# Fitting a two-helix minibinder to a universal stress protein

The starting design is a 63-residue minibinder with two helices and a short tail, set against a bacterial universal stress protein.

Target sequence: MFTNDVSYTNILCPVDFSETSRKAFYRAVGYARLFGAKLTILHVREGGPPSSVDDVEEDHNELTRLEEGLVRRLDELEEDGKVSREERDRMFLEIRGGKPWLEILRFATDDAADLIVMGTHGHTGFRHIFMGSQADRVIRRAKCDVLTVKPDNYDPKLDLS

Starting design: MMTYQEYLKQFQILREAYQEVQKLDISEEEKLIREARIYDAYNRLLKEMREALREGRIRRGER

This is the structural model for those sequences.
């Protein structure tokens, strides 16, 4: 009997709200639907605890906006008929603070994720270079499968002509 | 039950603890472990405060 079938039950999708992570988000939704899996969207805020009272309040306001935006995107998937209510009910949002690669691995362990779907580094402005280095650390240290999603205009800097 | 200002005071304690870890002459691995523990406390405290605000149990500016 063949017992090596690929199946995922608990998918983790880290996001940093870049276009690359947005693409990864929709890809993760697709895999969650394909496998009937639980999906958790994880955002990790880095930079250390805020240094002032005003910064804590701004952190709270930013988190509220991020949560409302992500919840709306998930709700729109259901409203637009792209996911069922049952599928929507298996989609969750988590926000943590810390070093992204470490918190991604810690959450994956704590939540027993069996697939991580994440964007790779960006190419323009190098704003997402930290995500690329985060992806490298996650890939090397994760005990579960990792699927990396490339940006649409990805240039591997390799001329095969 | 904590007030809004008591939450802010606890956040300041966590900020100070984080700054002290940065000054320690210890391995990067030990720093990562200590930083993670401070972030755990920060995340828990922030979640609690945000829930209290959402549920109306506290308001910004209250002591």
């Amino acid at each position: 009997m063949f017992t090596n079938d690929v199946s995922y039950t608990n998918i983790l999708c880290p996001v940093d709200f870049s276009e690359t992570s947005r693409k990864a988000f929709y890809r993760a939704v697709g895999y969650a639907r394909l496998f009937g899996a639980k999906l958790t969207i994880l955002h990790v805020r880095e930079g250390g605890p805020p240094s002032s009272v005003d910064d804590v309040e701004e952190d709270h306001n930013e988190l509220t906006r991020l949560e409302e935006g992500l919840v709306r995107r998930l709700d729109e998937l259901e409203e637009d008929g792209k996911v069922s209510r049952e599928e929507r009910d298996r989609m969750f949002l988590e926000i943590r603070g810390g070093k992204p690669w470490l918190e991604i691995l810690r959450f994956a362990t704590d939540d027993a994720a069996d697939l991580i779907v994440m964007g790779t580094h960006g190419h323009t402005g190098f704003r997402h270079i930290f995500m690329g280095s985060q992806a490298d650390r996650v890939i090397r240290r994760a005990k579960c499968d990792v699927l990396t999603v490339k940006p649409d205009n990805y240039d591997p800097k390799l001329d095969l002509s | 039950m904590m007030t809004y200002q008591e939450y802010l005071k606890q956040f300041q304690i966590l900020r100070e603890a984080y700054q002290e870890v940065q000054k320690l002459d210890i391995s990067e691995e030990e720093k990562l472990i200590r930083e993670a523990r401070i972030y755990d406390a920060y995340n828990r405290l922030l979640k609690e405060m945000r829930e209290a605000l959402r549920e109306g149990r506290i308001r910004r500016g209250e002591r």

Both binder helices meet a target loop rich in glycine and proline, E46 to S52. Helix 1 also reaches V53, V56 and E57 on the target helix that follows. Helix 2 runs from target W101 and R106, across target G97, to target H60, L63 and E67, and the tail hydrogen-bonds to target H60 and N61.

All structures and binding effects here are model predictions, and experiments might show otherwise. Each variant is made from the template, the best design so far. Residues belong to the binder unless marked as the target's.

## The tail and the end of helix 2

When K23S+L53I is introduced into the starting design, predicted binding holds steady, so the template stays. Position 23 in helix 1 has no lasting contact as either lysine or serine. L53 in helix 2 rests against target H60, and isoleucine gives up that contact, which suggests it is dispensable here.

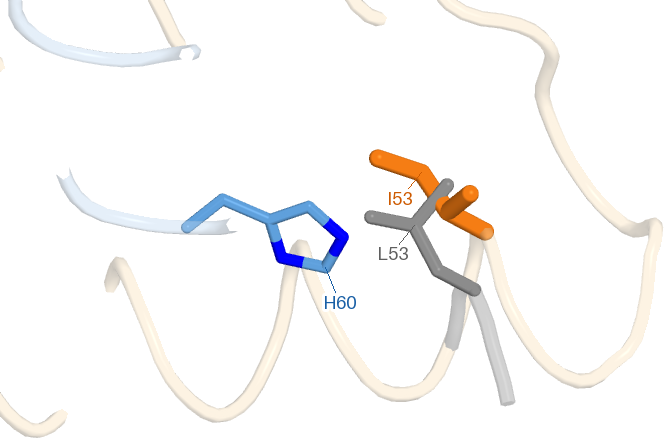
L53I beside target H60, with the old side chain gray, the new one orange and target residues blue. Only one of the repeated predictions is pictured each time, with dashes for its possible hydrogen bonds; only those that persist from model to model count as bonds in the text.

If R60Y is made, the binder is expected to bind equally well, and the template is unchanged. The tail arginine hydrogen-bonds to target H60 and N61, whereas tyrosine lies against target E57 and H60. The trade of polar contacts for packing appears roughly even.

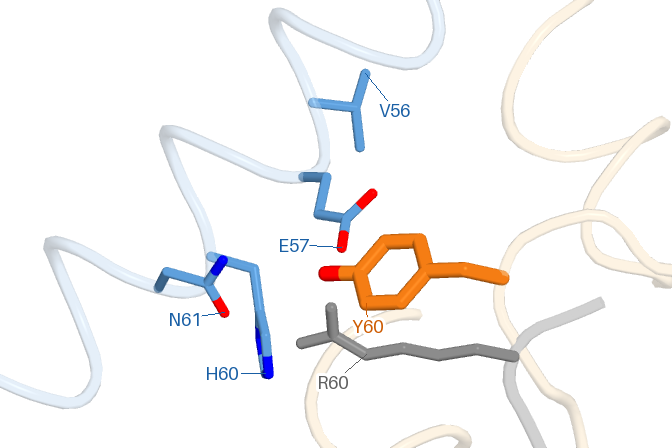
R60Y with target V56, E57, H60 and N61.

## The helices along the target's strand and loop

Y4K+N43P renders the binder far less sticky in the model and is discarded. Y4 in helix 1 normally hydrogen-bonds to target E57, while N43 in helix 2 leans on target R96 and bonds to the backbone of target G97. The variant cannot be placed reliably on the target, so its contacts are unknown. Proline in mid-helix is a plausible cause, since it lacks the backbone NH a helix relies on, but the lysine may contribute.

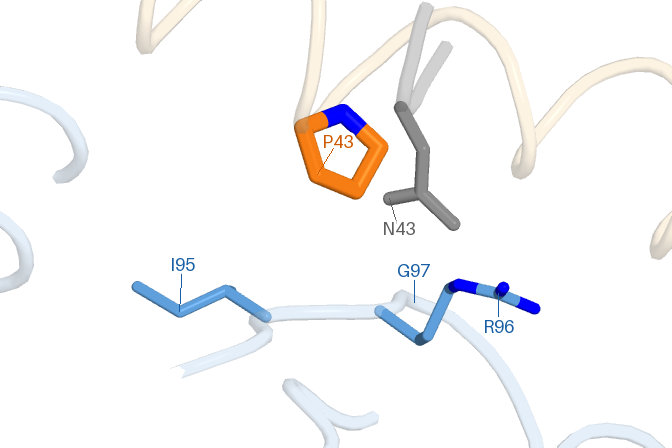
N43P with target I95, R96 and G97.

With R15N+L32F in place, the binder is predicted to bind about the same, and neither mutation is kept. R15 in helix 1 touches target P49 and S51. Asparagine retains both, adds target P50 and hydrogen-bonds to the target P49 backbone. In helix 2, phenylalanine at 32 stays on target K99 but exchanges target W101 for L102. Elsewhere, R54 gains a salt bridge to target E67, yet these shifts bring no net benefit.

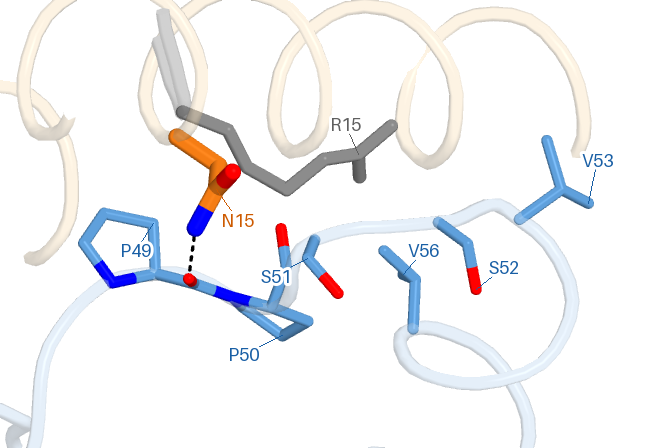
R15N with target P49 through V53 and V56.

When Y4F+Y42N is introduced, predicted binding improves, and this variant becomes the template. Without its hydroxyl, residue 4 loses the hydrogen bond to target E57 and only grazes it. In helix 2, N42 keeps the tyrosine's contact with target P49 but loses target P50 and a hydrogen bond to target D59. F11 now reaches target P50. Exposed hydrogen bonds compete with water and may be cheap to lose, but the contacts do not explain the gain or show which mutation supplies it.

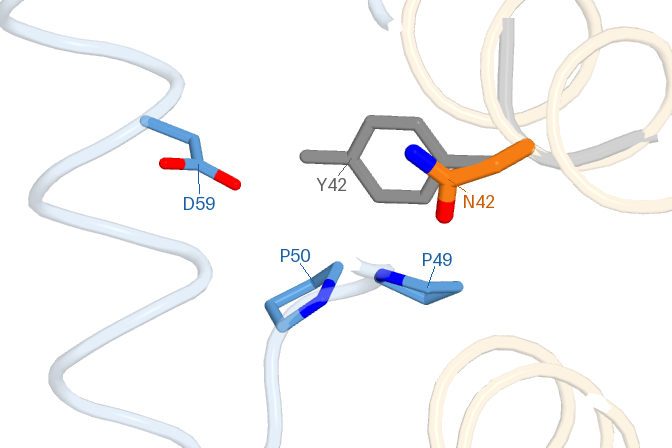
Y42N with target P49, P50 and D59.

If N42F is made next, the binder is expected to bind equally well, so N42 stays. Asparagine touches only target P49, while phenylalanine spreads across target R45, P49, P50 and G97. The wider footprint earns nothing, suggesting that this position has little need for a ring.

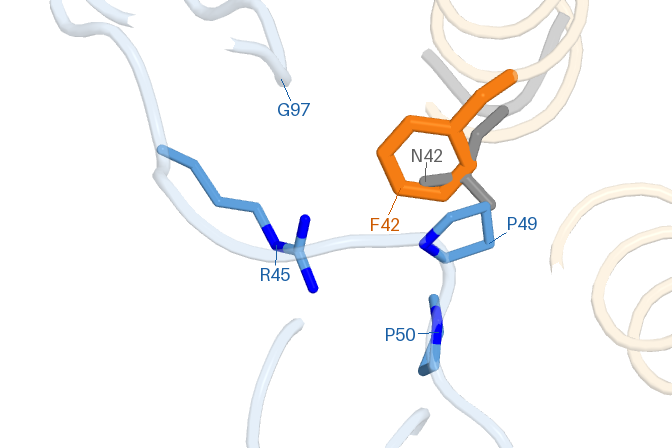
N42F with target R45, P49, P50 and G97.

R15K+A36L weakens the binder's modelled grip and is dropped. In this template, R15 hydrogen-bonds to the target P49 backbone and lies along target P49 to S51, but lysine keeps only the contact with target S51. In helix 2, leucine at 36 adds target L102 to alanine's contact with target R106. Meanwhile L32 loses target W101, and Y39 loses its hold on target G48. Either a looser fit at the loop or crowding by the leucine could be responsible.

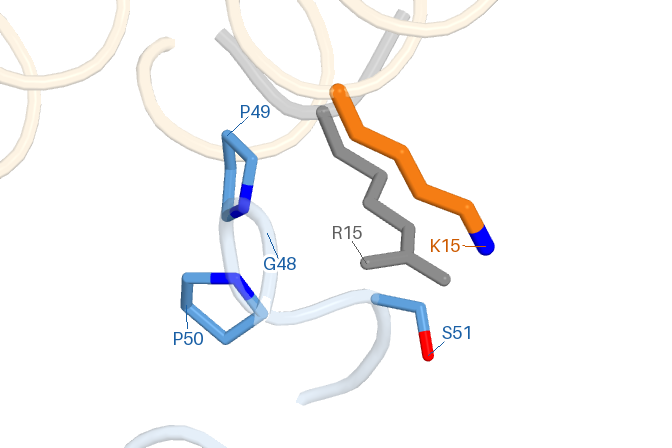
R15K with target G48, P49, P50 and S51.

With R15H+E16R in place, the binder is predicted to bind better, and both mutations enter the template. Histidine preserves the hydrogen bond to the target P49 backbone and still touches target P49 and S51. Nearby, Q12 gains a bond to the target S51 backbone, although Y39 loses its bond to target G48.

Residue 16 has no stable target contact before or after. Still, the pair makes the binder more positive, which might suit the acidic target helix nearby. Neither mutation is tested alone, so the credit cannot be assigned.

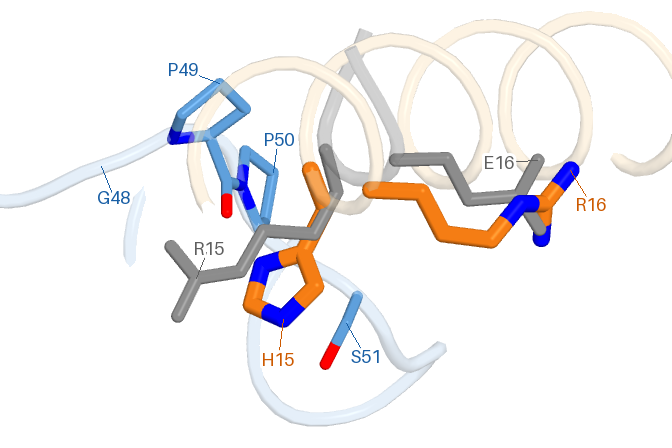
R15H+E16R with target G48, P49, P50 and S51.

## Helix 1 and the tail beside the target helix

When E62G+R63Q is introduced, computed binding holds steady, and the template keeps its original tip. E62 only brushes target V53, and glycine loses even that. Residue 63 has no settled partner in either form, so the very end of the tail seems to contribute little.

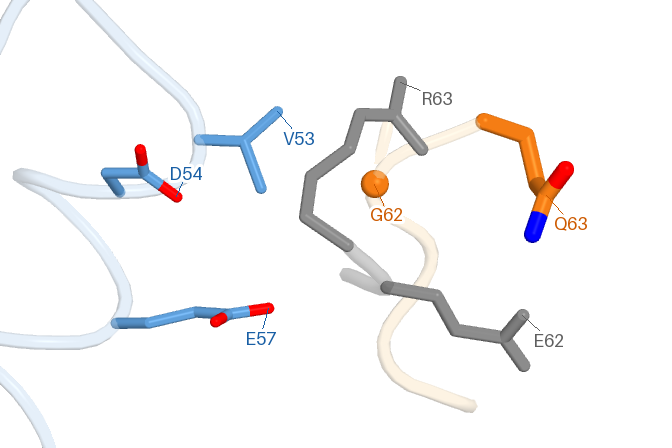
E62G+R63Q with target V53, D54 and E57.

If Q12M is made, predicted binding is about the same, and Q12 stays. Methionine cannot reproduce glutamine's hydrogen bond to the target S51 backbone, but it lies along target S51 and S52. The added packing may offset the lost bond.

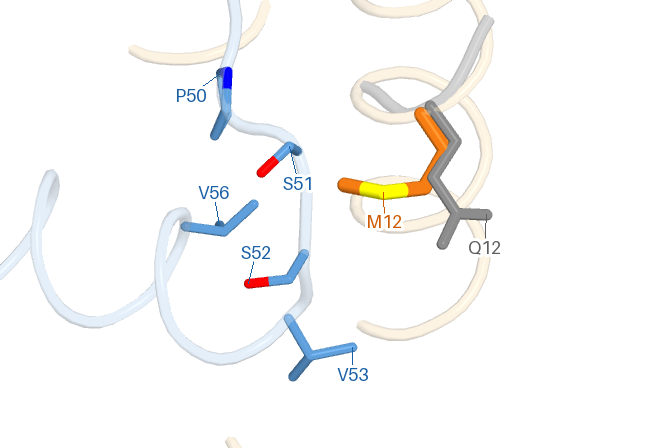
Q12M with target P50 through V53 and V56.

F11L+R60K makes the binder less sticky in the model and is not kept. Leucine touches target P50 and V56, just as F11 does, but offers a smaller nonpolar surface. In the tail, lysine replaces a hydrogen bond to target N61 with a salt bridge to target E57. Aromatic rings often stack well against proline, so losing the ring is a reasonable suspect, though the lysine cannot be ruled out.

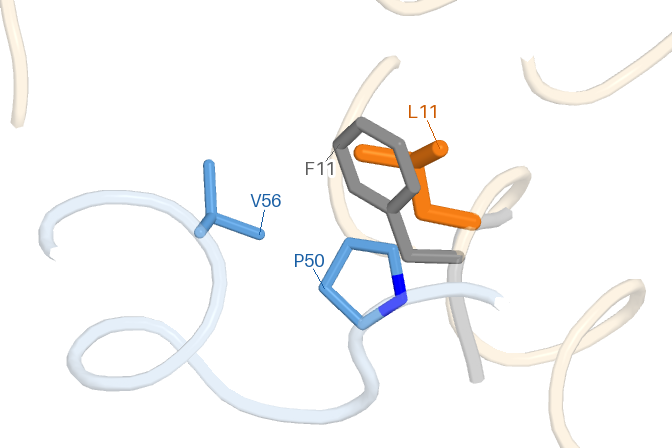
F11L with target P50 and V56.

With F11E+Q12M in place, the binder is predicted to bind worse, and the template stands. M12 again trades its backbone bond for contact with target S51 and S52. Because that mutation is neutral alone, the decline points to F11E. Glutamate still reaches target P50 and V56, but holding a charge against these nonpolar side chains probably costs it favorable contact with water.

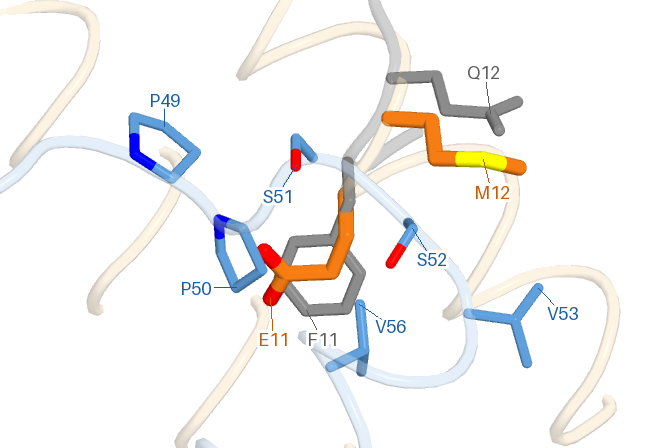
F11E+Q12M with target P49 through V53 and V56.

When R60I is introduced, predicted binding improves greatly, making this the new template. Arginine's hydrogen bond to target N61 gives way to isoleucine nestled against target E57 and H60. The gain comes even as L8 leaves target V53 and R54 loses its salt bridge to target E67.

A compact, branched hydrocarbon may fit this patch particularly well. Tyrosine reaches the same target residues on the starting design without benefit, however, so the contacts alone do not explain the size of the effect.

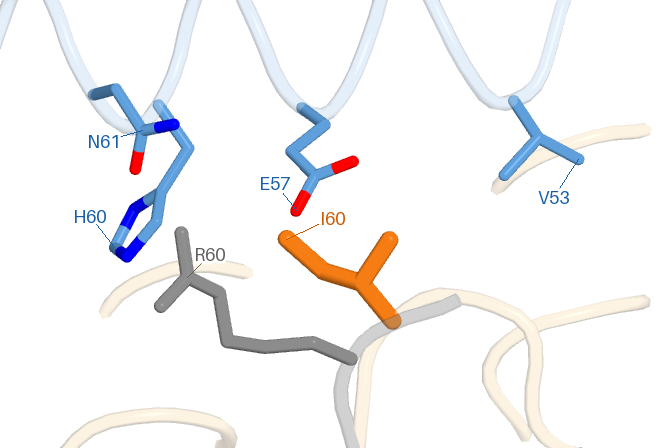
R60I with target V53, E57, H60 and N61.

If L8S is made, the binder is expected to bind worse, so L8 stays. Leucine in helix 1 sits against target S52, while the small, polar serine touches target V53. Q12 also loses its bond to the target S51 backbone, and I60 slips off target H60. Leucine's bulk may help seat this whole end of the binder.

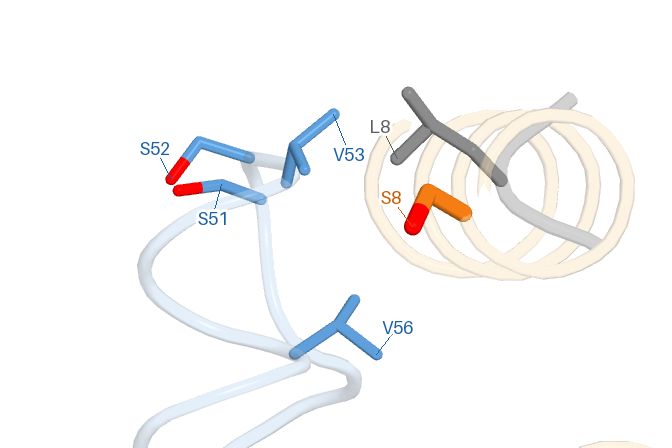
L8S with target S51, S52, V53 and V56.

## The middle of helix 2

Y39M leaves the binder no more or less sticky in the model, and Y39 is retained. Here tyrosine hydrogen-bonds to the target G47 backbone and covers target G47, G48, G97 and G98. Methionine loses the bond but covers target G48, P49, G97 and G98. Glycines leave the backbone exposed, and covering that surface may matter more than bonding to it.

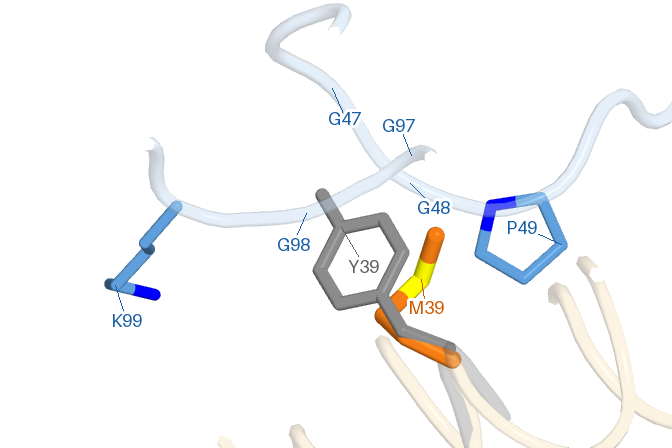
Y39M with target G47 to P49 and G97 to K99.

With N43D in place, the binder is predicted to bind better, and the mutation joins the template. Aspartate has nearly the same shape as asparagine and likewise leans on target R96 and hydrogen-bonds to the target G97 backbone. The unchanged contacts do not account for the gain. Attraction between the new negative charge and target R96 is a plausible reason, although no salt bridge appears.

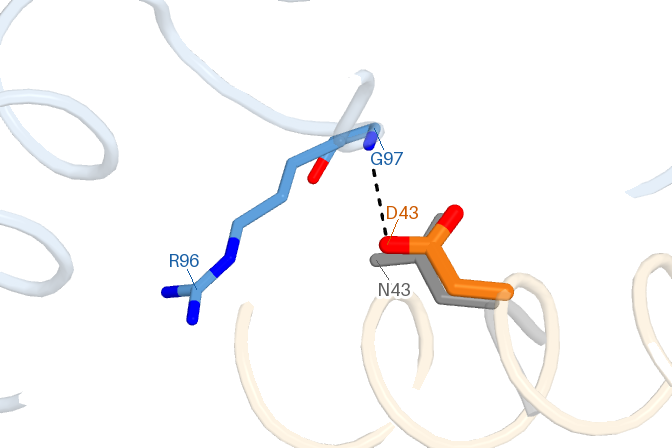
N43D with target R96 and G97.

## The start of helix 1

When F4L is introduced, predicted binding declines, and F4 stays. In this template the phenylalanine rests on target V53 and V56, whereas leucine finds no lasting contact. L8 picks up target V53, apparently without making up the loss. The ring's longer reach seems necessary to cover these valines from position 4.

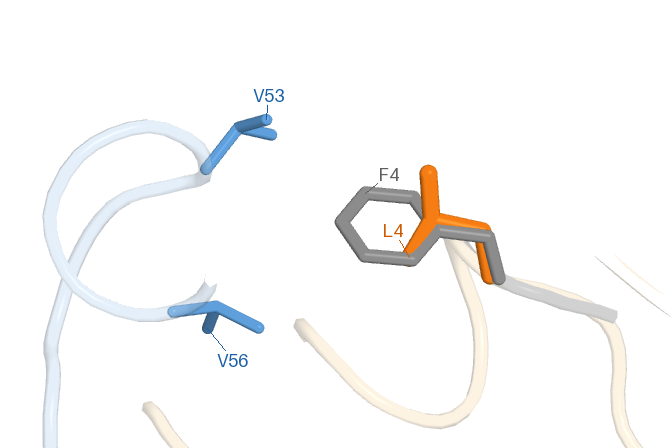
F4L with target V53 and V56.

## The whole interface

The best design carries Y4F+R15H+E16R+Y42N+N43D+R60I. It is predicted to bind far better than the starting design, and its interface is modelled with confidence.

Final design: MMTFQEYLKQFQILHRAYQEVQKLDISEEEKLIREARIYDANDRLLKEMREALREGRIRIGER

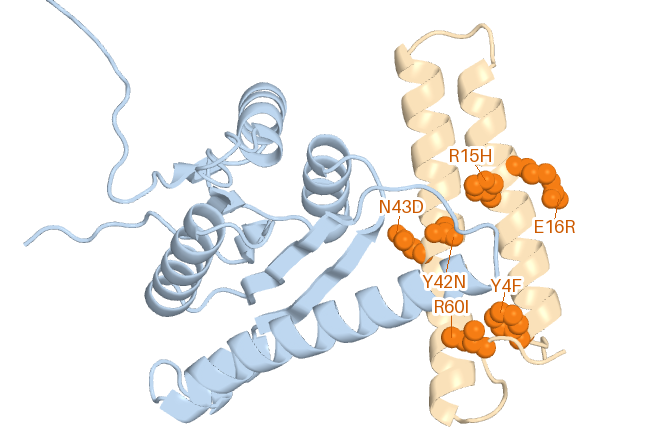
The final complex, with the target pale blue, the binder pale orange and side chains that differ from the start as orange spheres.

Along the target helix and neighboring P50, the predictions favor nonpolar side chains of the right shape: phenylalanine at 4 and 11, leucine at 8 and, most clearly, isoleucine at 60 against target E57 and H60. At the target loop, they favor H15, which bonds to the target P49 backbone, together with R16, though the two are only tested as a pair.

On helix 2, the predictions favor aspartate at 43 beside target R96 and G97. Tyrosine or methionine at 39 can cover the target's glycines, and asparagine or phenylalanine serves at 42. The salt bridges from D40 to target R106 and from R50 to target E67 appear in both the starting and final designs, but their value is untested. Position 12 and the tip of the tail tolerate the changes tried.

The predictions argue against shrinking F4 or L8 and against placing a negative charge at 11. Proline at 43, leucine at 11 or 36, and lysine at 4, 15 or 60 also deserve caution, although each appears only as half of an unfavorable pair.